Interviewer: The target is a Nudix hydrolase domain-containing protein from the Terrabacteria group: MKLLQEIKNYQPCNQQEACDRARMLDYMAHHPDYLSRENQTAHFSASIWTINKARTKTLMVYHNIYDSWSWIGGHADGIEDLRAVALRELQEETGVRHAVLVRPDIFSLEILTVDGHIKNGNYVSSHLHMNVTYLAEADENEALLVNENENQAVQWWSFEDALKVPKEPWFVTWIYKKLIEKVLVDKVQAQK

The starting nanobody, numbered sequentially along its chain, is: QVQLQESGGGLVQAGGSLRLSCAASGITISRKPMAWYRQTPGKQRERIAIIFSQGSTVYVDSVKGRFTISRDDAKNTMYLQMNSLIPEDTAVYYCNLRLNNRGVIRDFWGRGTQVTVSS

Backbone model:
């Protein structure tokens, strides 16, 4: 299914997602380069909320640019299959090779701000990430590797601690709490 | 300017404990990532413990469960509590403070303190 149709079919769970879905759809209609970082104003990214089998822990990275614990993700860079992007980023950033998507559809969506920063000696202007998040399951005992170009650490956190360790309260309130609550609802449904 | 000063090293028997301190001056350590490194002769310096801006900690496997990194903002001092020491822990231990302002990185290092664990 094409990305546009996936976003059109997505059912927002709250006002944040309803607002951001509408803005993504409008942006895509006016900017054909929405998958490319050559659009220096806004572009798509994919993230992956990675949970253990017991659904009690999530895998996070300590990101160099954000200087905080965060979920895993990366730029689309022209690739429309954002599931593949998210799984690739998980492997590249953490070394996890055996993650399985819990389902193929978008788990959450959010528009994120990226502050101006230095990357590889070059200034990168402030911009927006139009982000979609997928839900994946992985073995918490699988060996982890840190991609030091992007991150300082990789670690599993309990859901309780995942709400305490990030530096920015907005991500906790609007993203991580949402993701955890949706996982717990999905766990009840998956028992069938 | 910014100075980091380690103390608390010394000679200890295997199974013993030591507490290292890193006193900072010229900068407030609150909400800044700080780490302990160690180096044995002929080997590269290894980060063994880090405490991040909001207090989360990460350890290498070889010290996990035995070492605890912490800080006291009122004293502007970071600590490393080392328990159940083994001869392989013998090294010079270095304090590190890293400033990361949106990708602009500056590291500050202490001069190191020797820890020797005898069997």
């Amino acid at each position: 299914m094409k990305l546009l149709q996936e976003i059109k079919n997505y059912q927002p769970c709250n006002q944040q997602e309803a607002c951001d879905r509408a803005r993504m759809l409008d942006y895509m209609a006016h900017h054909p380069d929405y998958l490319s970082r050559e659009n220096q104003t806004a572009h798509f990214s994919a993230s992956i909320w990675t949970i253990n089998k017991a659904r009690t822990k999530t895998l996070m990275v300590y990101h160099n640019i954000y200087d905080s614990w965060s979920w895993i993700g990366g730029h689309a860079d022209g690739i429309e299959d954002l599931r593949a992007v998210a799984l690739r980023e998980l492997q590249e950033e953490t070394g996890v090779r055996h993650a399985v998507l819990v389902r193929p559809d978008i788990f959450s969506l959010e528009i994120l701000t990226v502050d101006g920063h230095i990357k590889n000696g070059n200034y990168v202007s402030s911009h927006l990430h139009m982000n979609v998040t997928y839900l994946a399951e992985a073995d918490e005992n699988e060996a982890l590797l840190v991609n030091e170009n992007e991150n300082q650490a990789v670690q599993w956190w309990s859901f309780e601690d995942a709400l305490k360790v990030p530096k920015e309260p907005w991500f906790v309130t609007w993203i991580y709490k949402k993701l955890i609550e949706k996982v717990l609802v999905d766990k009840v449904q998956a028992q069938k | 300017q910014v100075q980091l000063q380690e103390s608390g090293g010394g000679l200890v028997q295997a199974g013993g404990s030591l507490r290292l301190s890193c006193a900072a001056s010229g900068i407030t350590i609150s909400r800044k990532p700080m780490a302990w490194y160690r180096q044995t002769p002929g080997k590269q310096r290894e980060r063994i413990a880090i405490i991040f801006s909001q207090g989360s900690t990460v350890y290498v496997d070889s010290v996990k469960g035995r070492f605890t990194i912490s800080r006291d903002d009122a004293k502007n001092t970071m600590y490393l509590q080392m328990n159940s020491l083994i001869p392989e822990d013998t090294a010079v231990y270095y304090c590190n403070l890293r400033l990361n302002n949106r990708g602009v990185i500056r590291d500050f290092w202490g001069r190191g303190t020797q820890v020797t664990v005898s069997s």

Designer: Nothing here is measured in a lab; structures and outcomes alike are computed predictions.

Interviewer: In the first trial, how does alanine in place of the binder's Arg102 affect recognition of the target?

Designer: Predicted recognition improves. In CDR3, the arginine lies against the target's Asp115 and His117 and forms a salt bridge with that aspartate. Alanine gives these up but keeps the backbone hydrogen bond to the target's Ile118. Lost contacts don't explain a gain, though restraining a long, flexible side chain may cost more than it returns. This design becomes the parent for the next replacement.

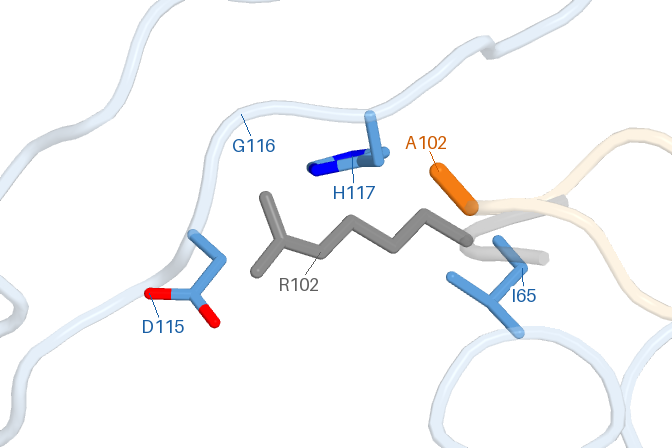
Alanine in place of Arg102, with the old side chain gray, the new one orange, and the target's Ile65, Asp115, Gly116 and His117 blue. These views use one predicted model apiece and draw its polar contacts as dashes; the discussion ignores those that don't recur across predictions.

Interviewer: Would you expect lysine in place of the neighbouring Gly103 to loosen the binder's hold?

Designer: Yes, the predicted hold loosens greatly. The glycine only grazes the target's Ile65 and Ile118, and with lysine no reliable bound arrangement emerges. Perhaps the loop needs glycine's small size or backbone freedom. The parent stays.

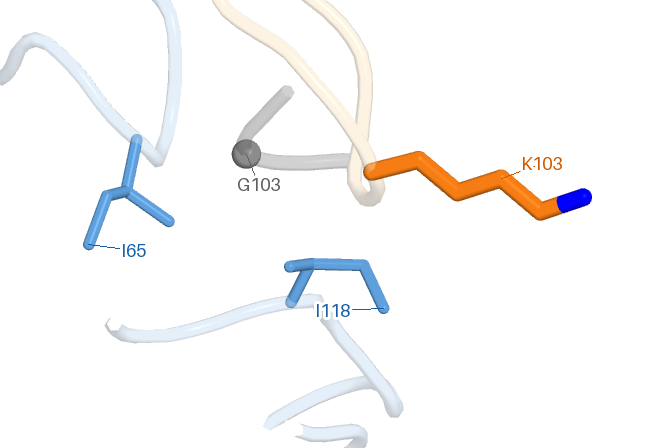
Lysine in place of Gly103, laid onto the parent's pose, with the target's Ile65 and Ile118.

Interviewer: Would tyrosine in place of the binder's Phe52 tighten or loosen the grip?

Designer: Loosen it sharply, the prediction says. This CDR2 phenylalanine nestles against the target's Tyr62, Trp69, Gln152 and Ala153. Tyrosine adds just a hydroxyl, yet the variant has no convincing placement on the target. I infer a close fit with little room for an extra polar group. Phenylalanine remains.

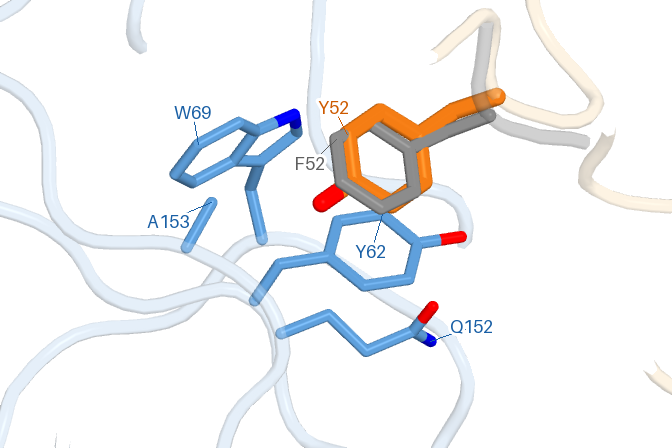
Tyrosine in place of Phe52, laid onto the parent's pose, with the target's Tyr62, Trp69, Gln152 and Ala153.

Interviewer: Briefly: serine in place of the binder's Pro33, and binding?

Designer: It improves predicted binding. The CDR1 proline brushes the target's Asp67 and Gln152, and serine brushes only Asp67. The larger changes lie elsewhere. The binder's Ser53 gains a hydrogen bond to the target's Lys167, its Gln54 settles against that lysine, and its Asn100 meets the target's Asp67. Hydrogen bonds from the binder's Gln54 and Ala102, to the target's Tyr62 and Ile118 respectively, disappear. Removing proline's ring may let the loops resettle. This is the new parent.

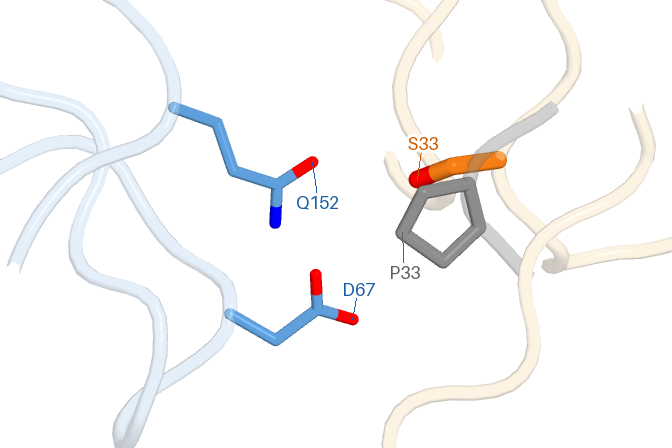
Serine in place of Pro33, with the target's Asp67 and Gln152.

Interviewer: Could you help me understand what arginine in place of the binder's Ile50 does to recognition?

Designer: Recognition is predicted to suffer. Either residue at this CDR2 position makes only glancing contact with the target's Gln152, so the contacts don't account for it. Arginine may bring bulk and charge without finding a partner. We keep isoleucine.

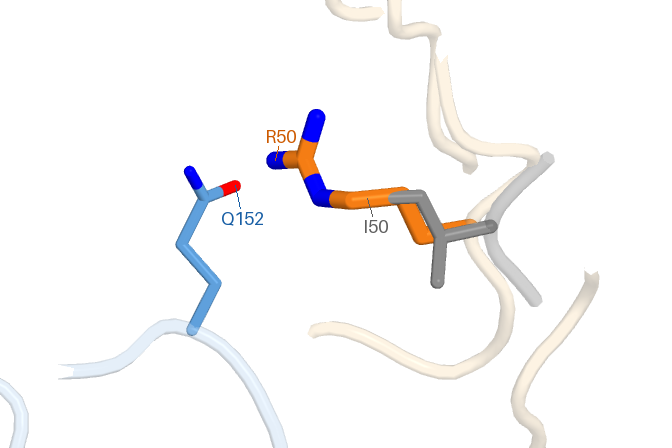
Arginine in place of Ile50, with the target's Gln152.

Interviewer: Would you expect leucine in place of the binder's Phe52 to loosen the hold?

Designer: Yes, the modelled hold loosens. Leucine still reaches the target's Tyr62, Trp69 and Gln152, but misses Ala153. The binder's Ser33 takes up a hydrogen bond to the target's Gln152 while its Arg98 loses one, and its Ser56 and Asn100 lose packing with the target's Val165 and Asp67. Leucine probably fills this aromatic patch less well than a flat ring does. The parent is unchanged.

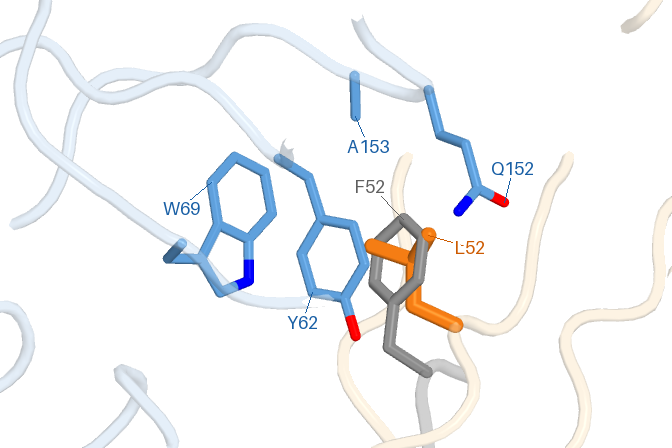
Leucine in place of Phe52, with the target's Tyr62, Trp69, Gln152 and Ala153.

Interviewer: Would proline in place of the binder's Gly103 tighten or loosen the grip?

Designer: The prediction is a looser grip. Glycine now skims the target's Asn64 and Ile65. Proline rests on the target's Ile118, and the binder's Val58 gains contact with the target's Ala153. However, the binder's Val104 comes off Ile118 and its Asn100 loses packing with the target's Asp67. As with lysine, the loop seems to prefer something small and flexible, so glycine stays.

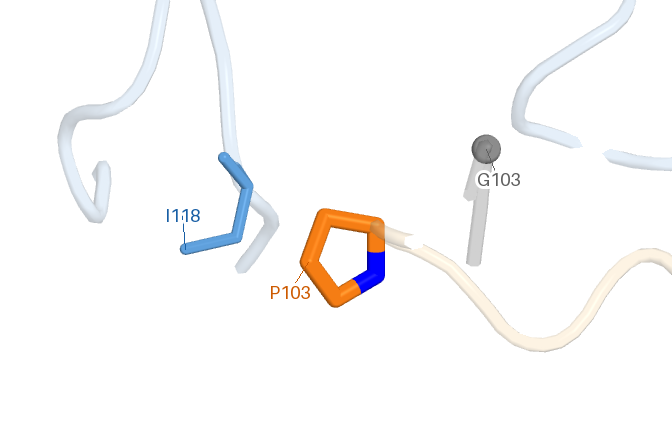
Proline in place of Gly103, with the parent laid onto the new pose and the target's Ile118 drawn.

Interviewer: Briefly: isoleucine in place of the binder's Thr57, and binding?

Designer: Essentially no predicted effect. In CDR2, both residues barely reach the target's Gln155 and Trp157, so exchanging a hydroxyl for more hydrocarbon probably matters little here. The parent keeps threonine.

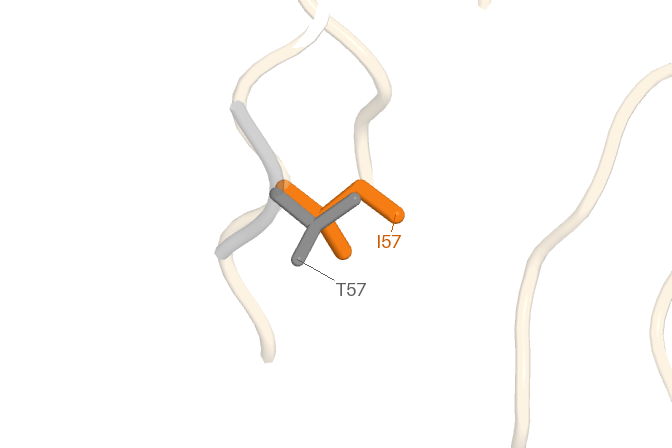
Isoleucine in place of Thr57, with no target residue close enough to be drawn.

Interviewer: What does tyrosine in place of the binder's Gln54 mean for recognition?

Designer: Predicted recognition looks about the same. The CDR2 glutamine hydrogen-bonds to the backbone of the target's Val165 and leans on its Lys167. Tyrosine keeps only the lysine contact. The binder's Ser53 also loses its bond to that lysine, and its Asn100 and Val104 lose packing with the target's Asp67 and Ile118. Why these losses cost so little is unclear. The replacement isn't carried forward.

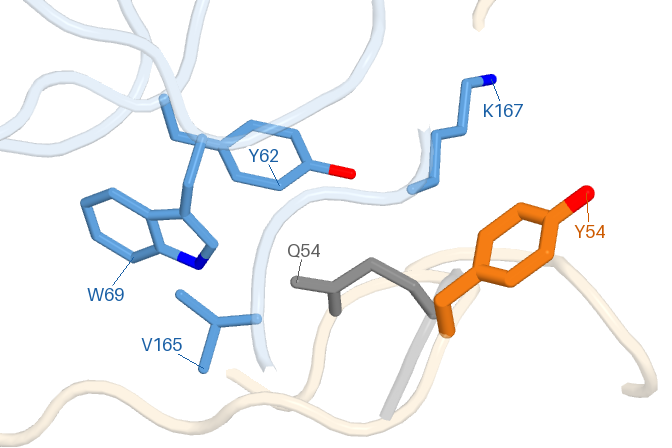
Tyrosine in place of Gln54, with the target's Tyr62, Trp69, Val165 and Lys167.

Interviewer: Would you expect leucine in place of the binder's Phe52, together with threonine in place of its Asn100, to loosen the hold?

Designer: Yes, the computed hold is far looser. Leucine again misses the target's Ala153. In CDR3, asparagine hydrogen-bonds to the backbone of the target's Asn64 and sits against its Asp67, whereas threonine merely rests on Asn64. The binder's Ser53 also loses its bond to the target's Lys167. Leucine alone does less harm, which suggests that losing the asparagine's amide adds to the cost. Neither replacement is kept.

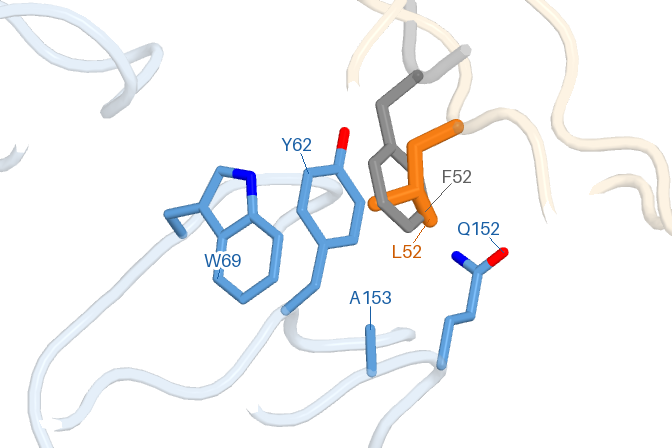
Leucine in place of Phe52 in the double variant, with the target's Tyr62, Trp69, Gln152 and Ala153.

Interviewer: Would isoleucine in place of the binder's Phe52 tighten or loosen the grip?

Designer: Loosen it greatly, by prediction. Of phenylalanine's partners on the target, only Tyr62 remains. The binder's Ser53 and Arg98 lose hydrogen bonds to the target's Lys167 and Gln152, although its Ser33 gains one to Gln152. Isoleucine branches close to the backbone and probably cannot reach across the patch as well as leucine does. The parent stands.

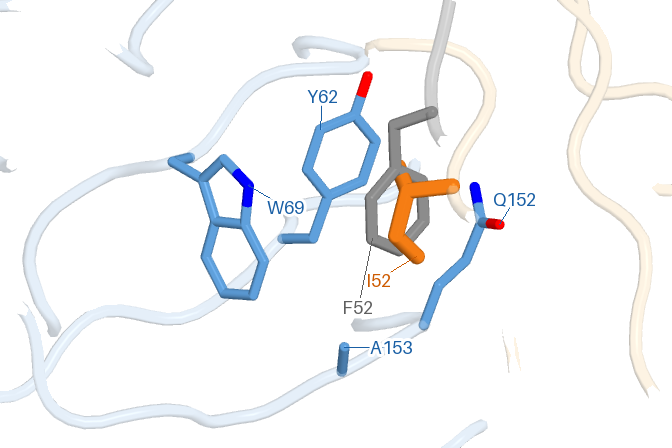
Isoleucine in place of Phe52, with the target's Tyr62, Trp69, Gln152 and Ala153.

Interviewer: Briefly: serine in place of the binder's Arg98, and binding?

Designer: It impairs predicted binding. The arginine reaches from CDR3 to hydrogen-bond with the target's Gln152. Serine makes no lasting contact with the target, presumably because it is too short. Arginine is retained.

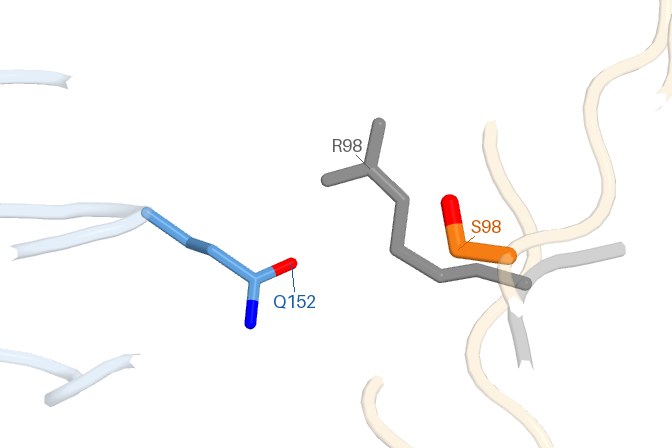
Serine in place of Arg98, with the target's Gln152.

Interviewer: How does tryptophan in place of the binder's Phe52 affect recognition?

Designer: Predicted recognition suffers badly. Where phenylalanine fits against the target's Tyr62, Trp69, Gln152 and Ala153, tryptophan yields no dependable model of the complex. Alongside tyrosine, this suggests that being aromatic isn't enough, and that the site rejects larger, more polar rings. Phenylalanine stays.

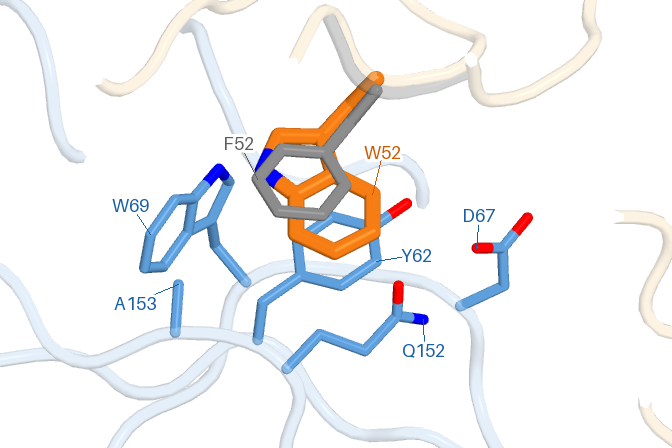
Tryptophan in place of Phe52, laid onto the parent's pose, with the target's Tyr62, Asp67, Trp69, Gln152 and Ala153.

Interviewer: Would you expect isoleucine in place of the binder's Val58 to loosen the hold?

Designer: Yes, it is predicted to loosen. The CDR2 valine sits on the target's Trp69. Isoleucine keeps that contact and extends to the target's Gln155 and Trp157, so the contacts offer no clear explanation. The extra carbon may crowd the fit. We stay with valine.

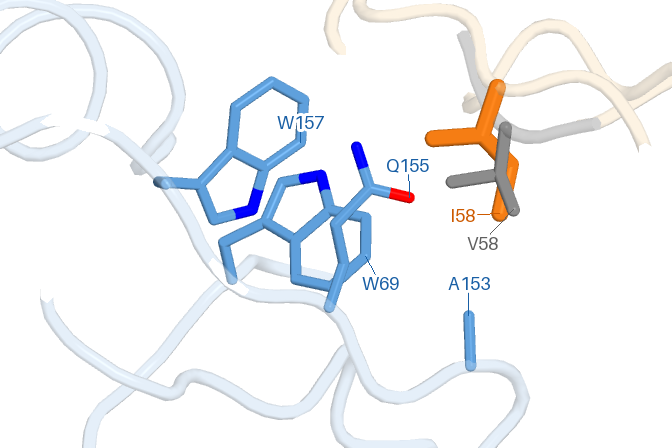
Isoleucine in place of Val58, with the target's Trp69, Ala153, Gln155 and Trp157.

Interviewer: Would proline in place of the binder's Ser53, along with aspartate in place of its Gly55, tighten or loosen the grip?

Designer: Tighten it, according to the prediction. The serine hydrogen-bonds to the target's Tyr62, Asp67 and Lys167, while proline only grazes Tyr62 and Asp67. Neither glycine nor aspartate holds a steady target contact. Elsewhere, the binder's Asn100 gains a hydrogen bond to the target's Asp67, and its Ile105 leaves the target's Asn64. The pair may stabilise the CDR2 turn, but neither is tested alone, so neither can take the credit. Both are carried forward.

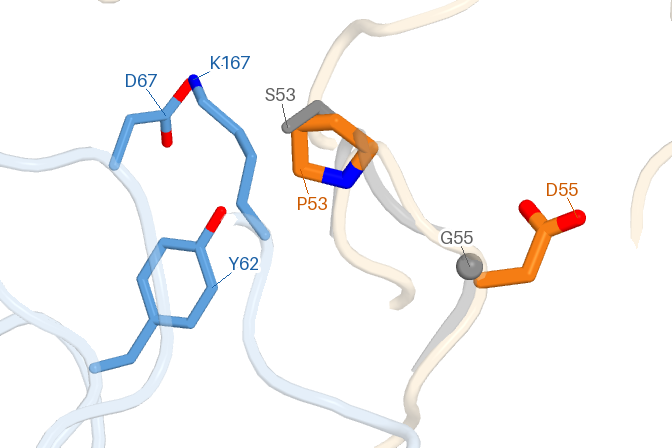
Proline in place of Ser53 and aspartate in place of Gly55, with the target's Tyr62, Asp67 and Lys167.

Interviewer: Which design is best overall?

Designer: That one, combining Ser33, Pro53, Asp55 and Ala102. Its modelled interface is confident, and it is predicted to bind far better than the start: QVQLQESGGGLVQAGGSLRLSCAASGITISRKSMAWYRQTPGKQRERIAIIFPQDSTVYVDSVKGRFTISRDDAKNTMYLQMNSLIPEDTAVYYCNLRLNNAGVIRDFWGRGTQVTVSS

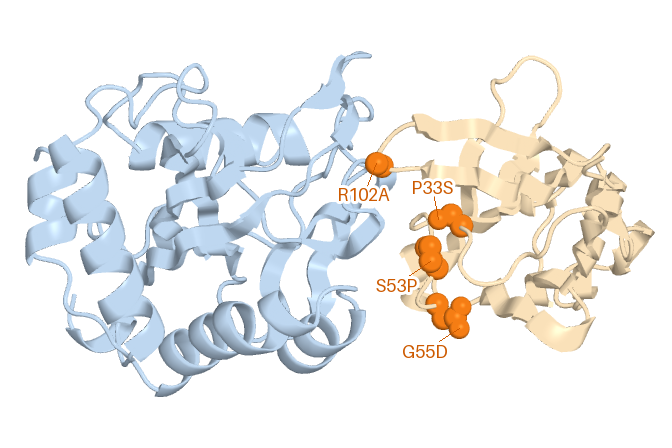
The whole final complex, with the target pale blue, the binder pale orange, and side chains that differ from the start as orange spheres.

Interviewer: What does this target want from a binder?

Designer: The predictions favor phenylalanine at binder position 52, against the target's Tyr62, Trp69, Gln152 and Ala153. Beside it, the binder's compact Val58 and Ser56 meet the target's Trp69, with the serine also donating or accepting a hydrogen bond there. In CDR3, they favor the long Arg98 reaching the target's Gln152, and Asn100 bonding to its Asn64 backbone and Asp67. The binder's Val104 covers the target's Ile118, and its framework Arg47 bonds to the target's Gln152 backbone, though neither is varied.

On the binder, the predictions also favor serine at 33, alanine at 102, and Pro53 paired with Asp55, while positions 54 and 57 tolerate the replacements tried. They argue against larger rings or aliphatic side chains at 52, arginine at 50, extra bulk at 58, shortening Arg98, and giving up Gly103.